# Side-chain swaps in a minibinder against a DsrE family protein

The target is a DsrE family protein from Bacillales.

Target sequence: MNTKFLIIVHASDTEGAKAAHALLYAKELNEAGIEVKIMFDGAGVKSLAGFITNTERPTHNLYLQLKEQGIIIGVCEYCTTAMGVADPVLQSGIMALNEVNGHPSIAEYVKQGFTPIIM

Starting binder sequence: NHLIERFKGILREARKQSKAEAMRIVKEGFKLIQKEGRADPELASQEAREAFKHEFGRLAQRAFDEVRAMPN

All structures and binding effects described here come from computation, not measurement.

## Glutamine in place of Glu50, methionine in place of Arg68

With glutamine in place of Glu50 and methionine in place of Arg68, both on binder helix 3, predicted affinity declines. The original side chains hydrogen-bond to target Tyr109 and Gln91, respectively. The variant cannot be placed reliably on the target, and neither swap can be blamed alone. The starting design remains the reference, the best so far and the basis for the next swap.

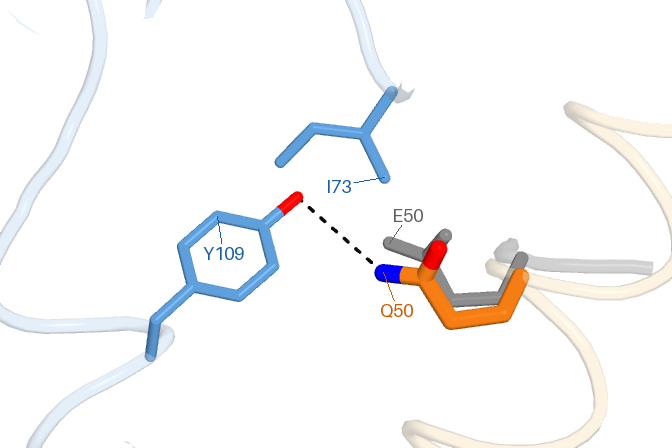
Glutamine in place of Glu50 near target Ile73 and Tyr109, with the old side chain gray, the new one orange and target residues blue. The close-ups each come from a single predicted structure, whose polar contacts are dashed; only those that persist from model to model count as bonds in the text.

## Serine in place of Gly57

Set against the reference, serine in place of Gly57 has the advantage in predicted binding. Glycine, on helix 3, only grazes target Gly93 and Met95. Serine hydrogen-bonds to the backbone of the first and rests against the second, suggesting that a small hydroxyl group puts spare room to use. This design becomes the reference.

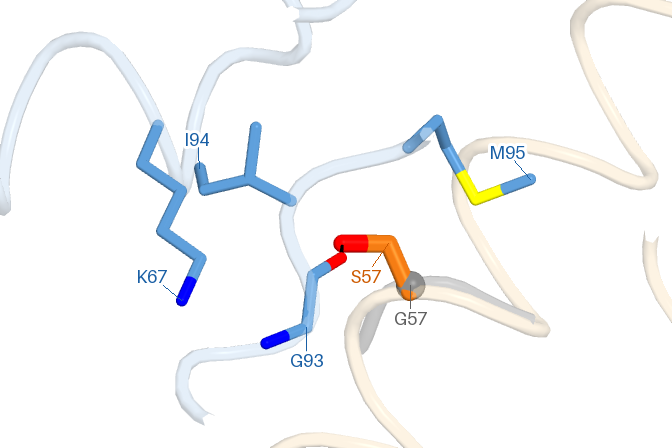
Serine in place of Gly57, with target Lys67, Gly93, Ile94 and Met95.

## Threonine in place of Gln61

Versus the reference, threonine in place of Gln61 is predicted to bind far better. One turn along from binder Ser57, threonine keeps glutamine's hydrogen bond to target Lys67, adds packing against it, and bonds to the backbone of target Ser92. Its short, branched side chain probably holds the hydroxyl in position with little flexibility to lose. Binder Phe64 also gains contact with target Gly93, and binder Arg68 bonds to the backbone of target Gln91. The reference now carries Ser57 and Thr61.

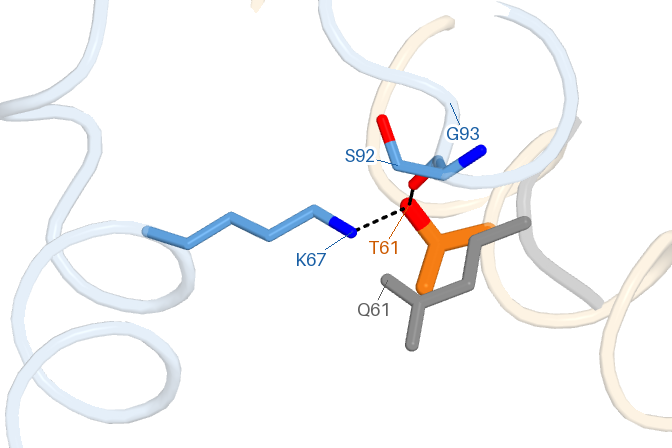
Threonine in place of Gln61, with target Lys67, Ser92 and Gly93.

## Glutamate in place of Lys53

Introduced into helix 3, glutamate in place of Lys53 leaves predicted affinity about the same. Both side chains lie against target Met95, so their carbon stems seem to matter more than their charge. Binder Glu50 ends up near the similarly charged target Glu35, with no evident net cost. The swap is not kept.

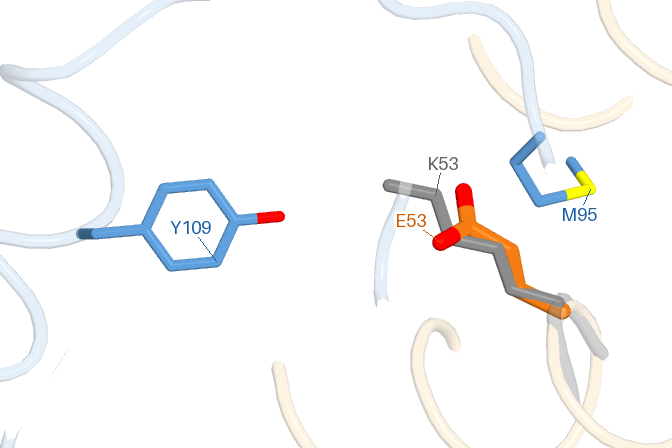
Glutamate in place of Lys53, with target Met95 and Tyr109.

## Tyrosine in place of Arg38, threonine in place of Ala60

For tyrosine in place of Arg38 with threonine in place of Ala60, the computed verdict is a severely impaired binder. On helix 2, arginine hydrogen-bonds to target Asn98 and the Ala96 backbone, whereas tyrosine only packs against target Met95, Leu97 and Glu99. On helix 3, threonine presses on target Gly93, which alanine scarcely reaches.

Despite some new packing elsewhere, binder Phe30 loses target Leu90 and Gly93, and binder Met23 loses target Gln91. Lost hydrogen bonds and crowding may both contribute, and neither swap is kept.

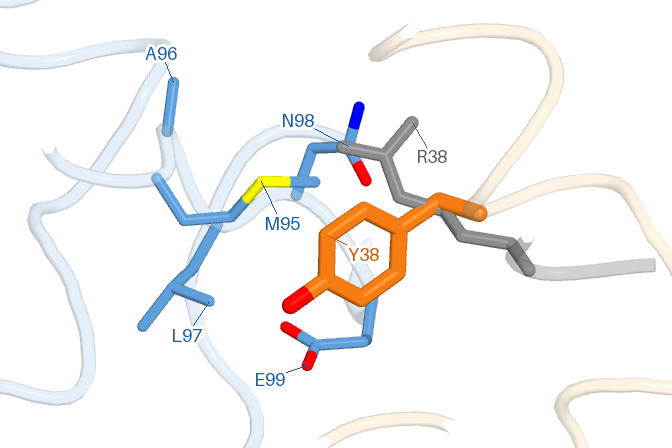
Tyrosine in place of Arg38, with the target stretch from Met95 to Glu99.

## Tyrosine in place of Thr61

Tyrosine in place of Thr61 is expected to make the binder inferior to the reference. The ring still leans on target Lys67, but both of threonine's hydrogen bonds disappear, and binder Phe30 and Ser57 lose their packing against target Met95. A new salt bridge from binder Arg62 to target Glu68 apparently cannot compensate, so Thr61 stays.

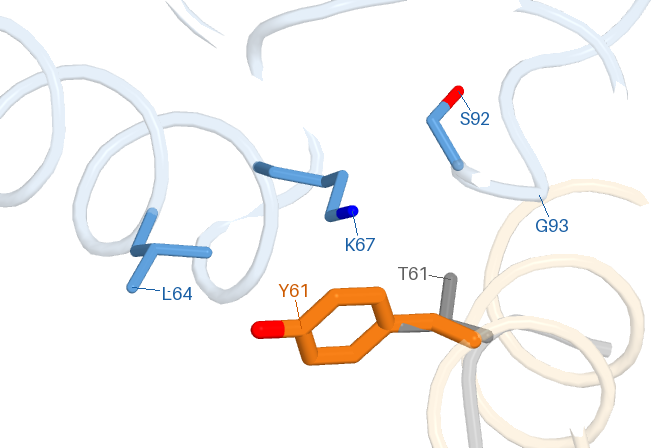
Tyrosine in place of Thr61, with target Leu64, Lys67, Ser92 and Gly93.

## Methionine in place of Arg38

For the design with methionine in place of Arg38, predicted affinity declines. Methionine is long and flexible like arginine, but lacks the donor groups that bond to target Asn98 and the Ala96 backbone, and it merely brushes target Met95. This target loop seems to reward a polar partner here. Arg38 is retained.

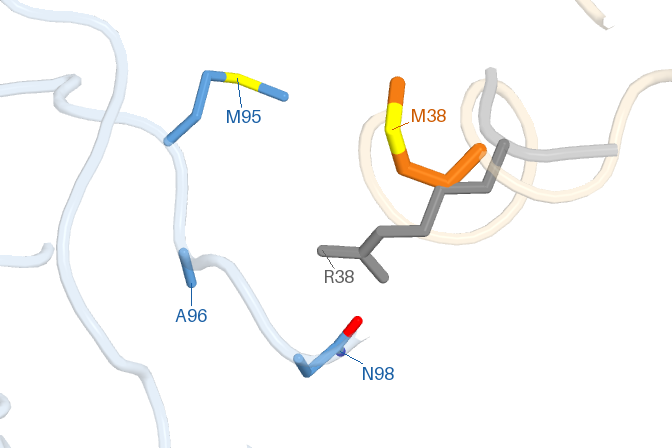
Methionine in place of Arg38, with target Met95, Ala96 and Asn98.

## Glutamine in place of Lys27, methionine in place of Arg38

When glutamine in place of Lys27 accompanies methionine in place of Arg38, the predicted advantage goes to the reference. On helix 2, glutamine trades lysine's salt bridge with target Asp87 for hydrogen bonds to Asp87 and Gln91. Methionine again forfeits arginine's bonds, and binder Arg49 loses its salt bridge to target Glu108. Since the methionine swap is unfavorable alone, this says little about glutamine. Neither is carried forward.

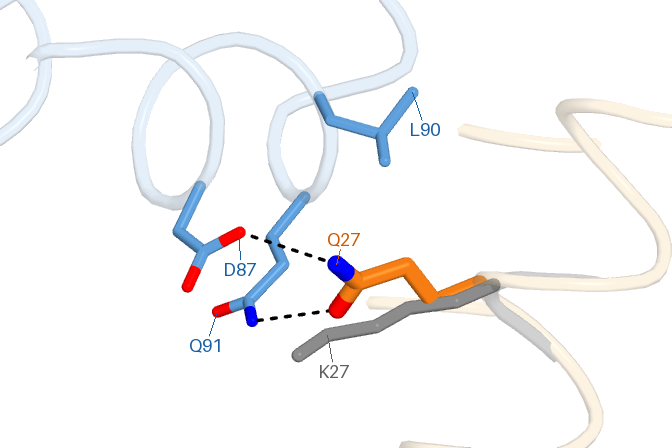
Glutamine in place of Lys27, with target Asp87, Leu90 and Gln91.

## Glutamine in place of Phe56

Compared with the reference, glutamine in place of Phe56 is modelled to bind about equally well. Either residue reaches from helix 3 to target Met95, so an aromatic ring appears dispensable. Changes elsewhere may cancel: binder Lys53 gains a salt bridge to target Glu99, for example, while binder Arg58 loses one to target Glu68. The reference is unchanged.

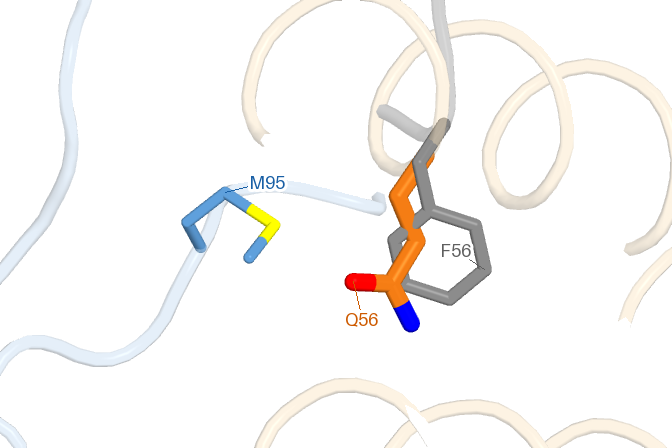
Glutamine in place of Phe56, beside target Met95.

## Phenylalanine in place of Ser57

Placed in the binder, phenylalanine in place of Ser57 gives a badly compromised predicted affinity. It removes the hydroxyl that bonds to the backbone of target Gly93, and no dependable bound arrangement emerges. A site that accepts glycine and prefers serine probably has no room for a ring. Ser57 stays.

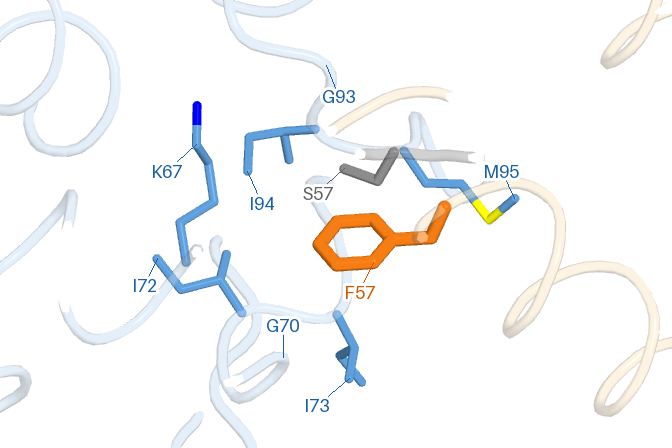
Phenylalanine in place of Ser57, with target residues including Ile72, Ile73, Gly93 and Met95.

## Tyrosine in place of both Gln34 and Lys53

With tyrosine in place of both Gln34 and Lys53, the predicted verdict is an impaired binder. Both rings maintain contact with target Met95. Binder Tyr34, on helix 2, gains packing against target Leu97 and a hydrogen bond to Glu99, but gives up glutamine's bond to the target Ala96 backbone. Binder Arg38 also exchanges its bond to target Asn98 for a salt bridge with Glu99. The original bonds may suit this loop better, though neither swap is tested alone. Both are dropped.

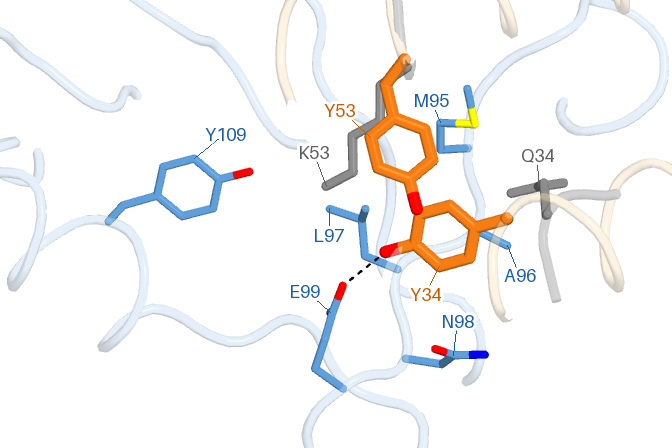
Tyrosines in place of Gln34 and Lys53, with target Met95 through Glu99 and Tyr109.

## Glutamine in place of Phe30, phenylalanine in place of Thr61

Glutamine in place of Phe30, together with phenylalanine in place of Thr61, is expected to leave the binder far inferior to the reference. The pair removes a helix 2 ring that sits against target Leu90, Gly93 and Met95, and a hydroxyl that bonds to target Lys67 and Ser92. The modelled complex is too uncertain to show new contacts, and the reference stands.

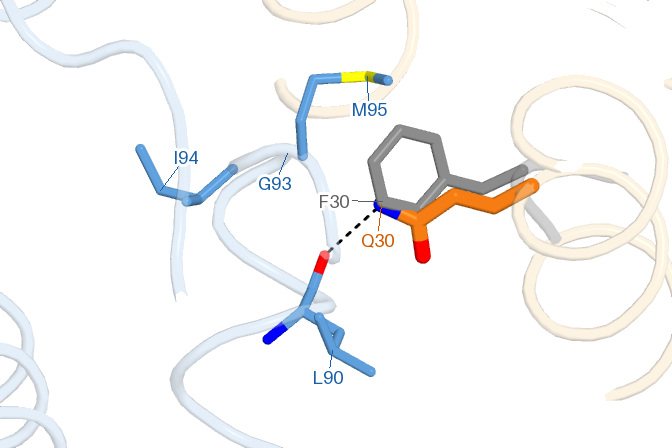
Glutamine in place of Phe30, with target Leu90, Gly93, Ile94 and Met95.

## Histidine in place of Lys27, serine in place of Phe64

With histidine in place of Lys27 and serine in place of Phe64, computed affinity falls sharply. Both original residues cover target Leu90 and Gln91, and the lysine pairs with target Asp87. A mostly neutral histidine and a small serine plausibly sacrifice charge pairing and buried surface, but there is no trustworthy structure to confirm either effect. Neither swap is kept.

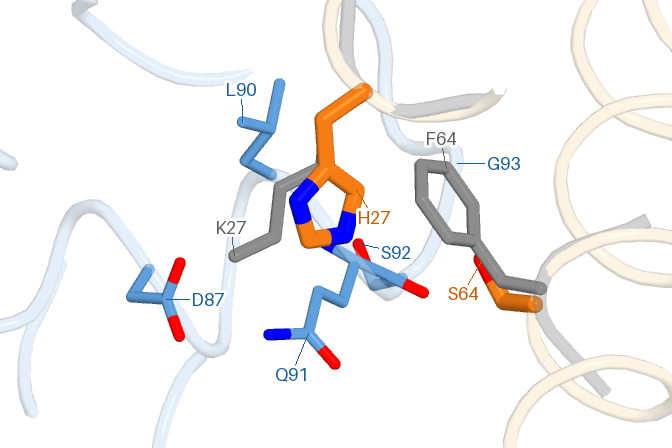
Histidine in place of Lys27 and serine in place of Phe64, laid onto the earlier design's pose, with target Asp87 and Leu90 through Gly93.

## Asparagine in place of Arg58

Asparagine in place of Arg58 roughly ties with the reference in predicted binding. Arginine on helix 3 forms a salt bridge with target Glu68, while the shorter asparagine hardly reaches that residue or target Lys67. The bridge seems to add little, as is common when water competes for the charges. The reference keeps Arg58.

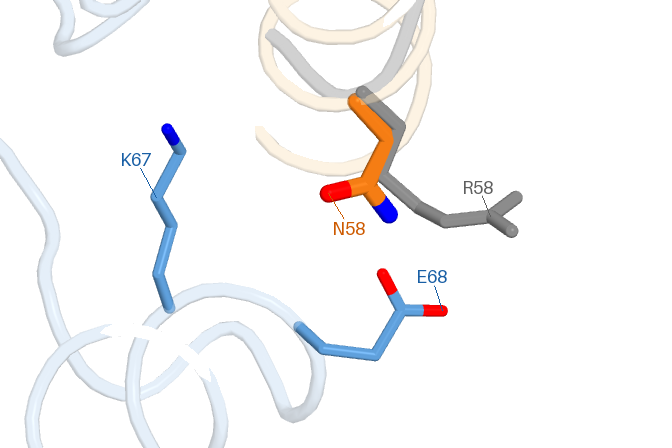
Asparagine in place of Arg58, with target Lys67 and Glu68.

## Leucine in place of Thr61

Versus the reference, leucine in place of Thr61 is predicted to bind far worse. The design has no reliable placement on the target, but leucine's side chain cannot make threonine's hydrogen bonds to target Lys67 and Ser92. Glutamine and tyrosine also trail threonine, which suggests that this position needs both compactness and polarity. Thr61 remains.

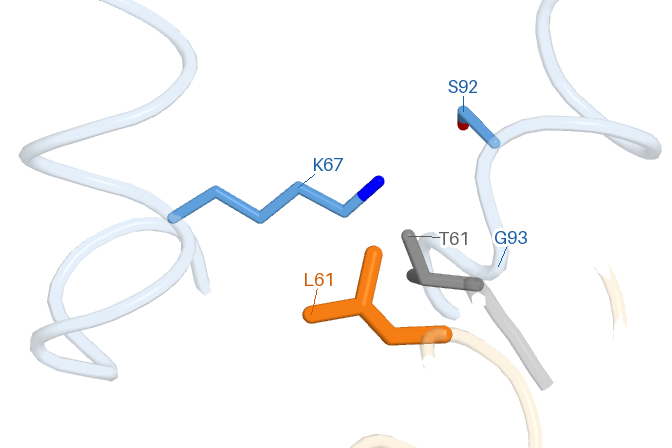
Leucine in place of Thr61, with target Lys67, Ser92 and Gly93.

## Glutamine in place of Phe30

Introduced on its own, glutamine in place of Phe30 greatly compromises predicted affinity. It finds a hydrogen bond to the backbone of target Leu90 but loses the ring's packing against target Leu90, Gly93 and Met95. Binder Met23, Lys27 and Lys31 lose packing too, so the ring probably helps seat helix 2. This swap could by itself explain the earlier result with phenylalanine at binder position 61. Phe30 stays.

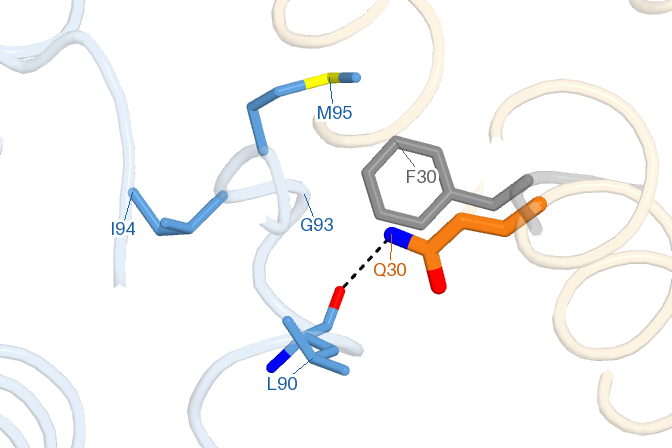
Glutamine in place of Phe30, beside target Leu90 and Gly93 through Met95.

## Phenylalanine in place of Arg49

For phenylalanine in place of Arg49, the computed verdict is an impaired binder. The salt bridge from helix 3 to target Glu108 disappears, and the ring finds no lasting contact in return. Unlike the bridge made by binder Arg58, this one appears to matter, and Arg49 is retained.

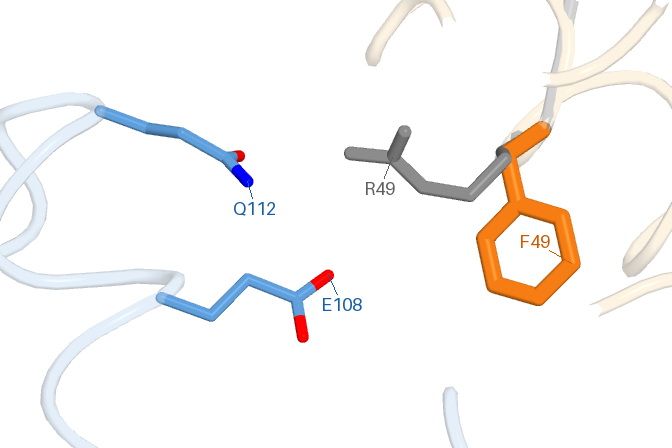
Phenylalanine in place of Arg49, with target Glu108 and Gln112.

## Isoleucine in place of Lys31, methionine in place of Lys53

Isoleucine in place of Lys31, with methionine in place of Lys53, is expected to bind on par with the reference. Isoleucine on helix 2 meets target Leu90 and methionine meets target Met95, just as the lysines do. Lysine's carbon chain may already supply the nonpolar surface these spots can use. Neither swap is adopted.

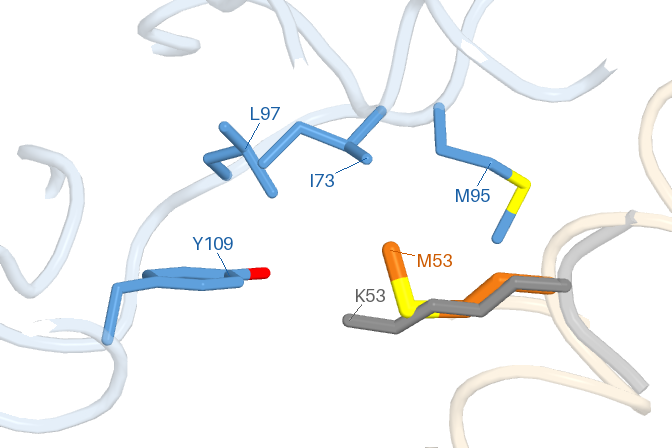
Methionine in place of Lys53, with target Ile73, Met95, Leu97 and Tyr109.

## Phenylalanine in place of Gln46, glutamine in place of His54

With phenylalanine in place of Gln46 and glutamine in place of His54, both on helix 3, predicted affinity improves greatly. Phenylalanine gives up a hydrogen bond to target Gln112 but spreads across target Glu108, Tyr109 and Gln112. Glutamine keeps histidine's packing against target Gly70 and adds a bond to its backbone.

Binder Glu50 also settles against target Tyr109, while binder Arg58 loses its salt bridge. Broader packing and the new backbone bond could each help, but their shares cannot be separated. Both swaps are carried forward.

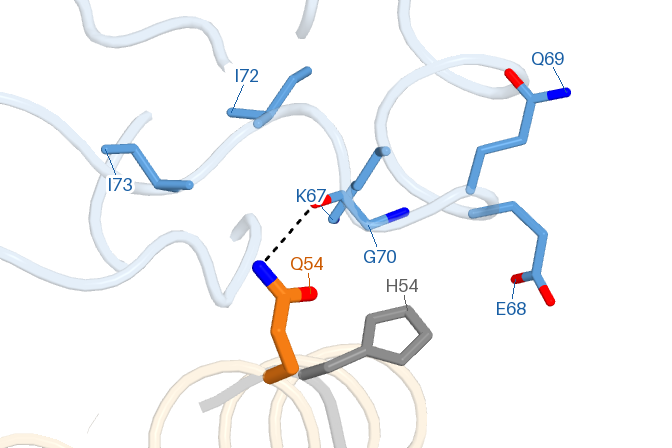
Glutamine in place of His54, with target Lys67 through Gly70, Ile72 and Ile73.

## What the target wants from a binder

The best design overall combines Phe46, Gln54, Ser57 and Thr61. It is predicted to bind far better than the start, with a confidently modelled interface.

Final binder sequence: NHLIERFKGILREARKQSKAEAMRIVKEGFKLIQKEGRADPELASFEAREAFKQEFSRLATRAFDEVRAMPN

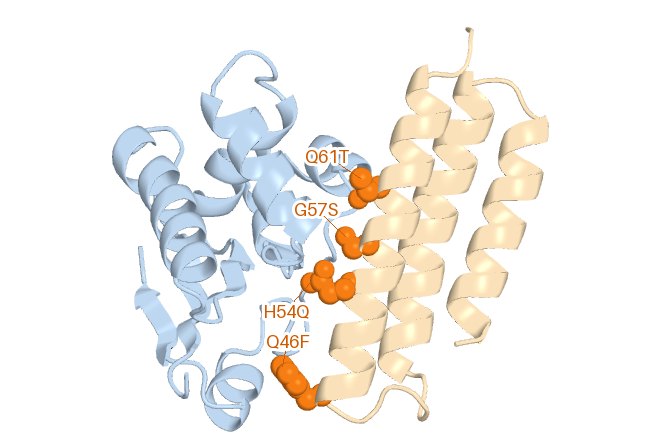
The whole final complex, with the target pale blue, the binder pale orange and side chains that differ from the start as orange spheres.

The predictions favor nonpolar packing around target Leu90, Gly93 and Met95, anchored by binder Phe30 and possibly by Phe64, which is changed only in a pair. They also favor hydrogen bonds to the target's backbone, from small hydroxyl-bearing residues at binder positions 57 and 61 and from arginine at 38. Along binder helix 3, they prefer arginine at 49 opposite target Glu108, and phenylalanine at 46 together with glutamine at 54.

Binder positions 31, 53, 56 and 58 appear more tolerant. The predictions argue against bulky side chains at 57 or 61, a polar replacement for the ring at 30, and trading the arginine at 38 or 49 for a largely nonpolar residue.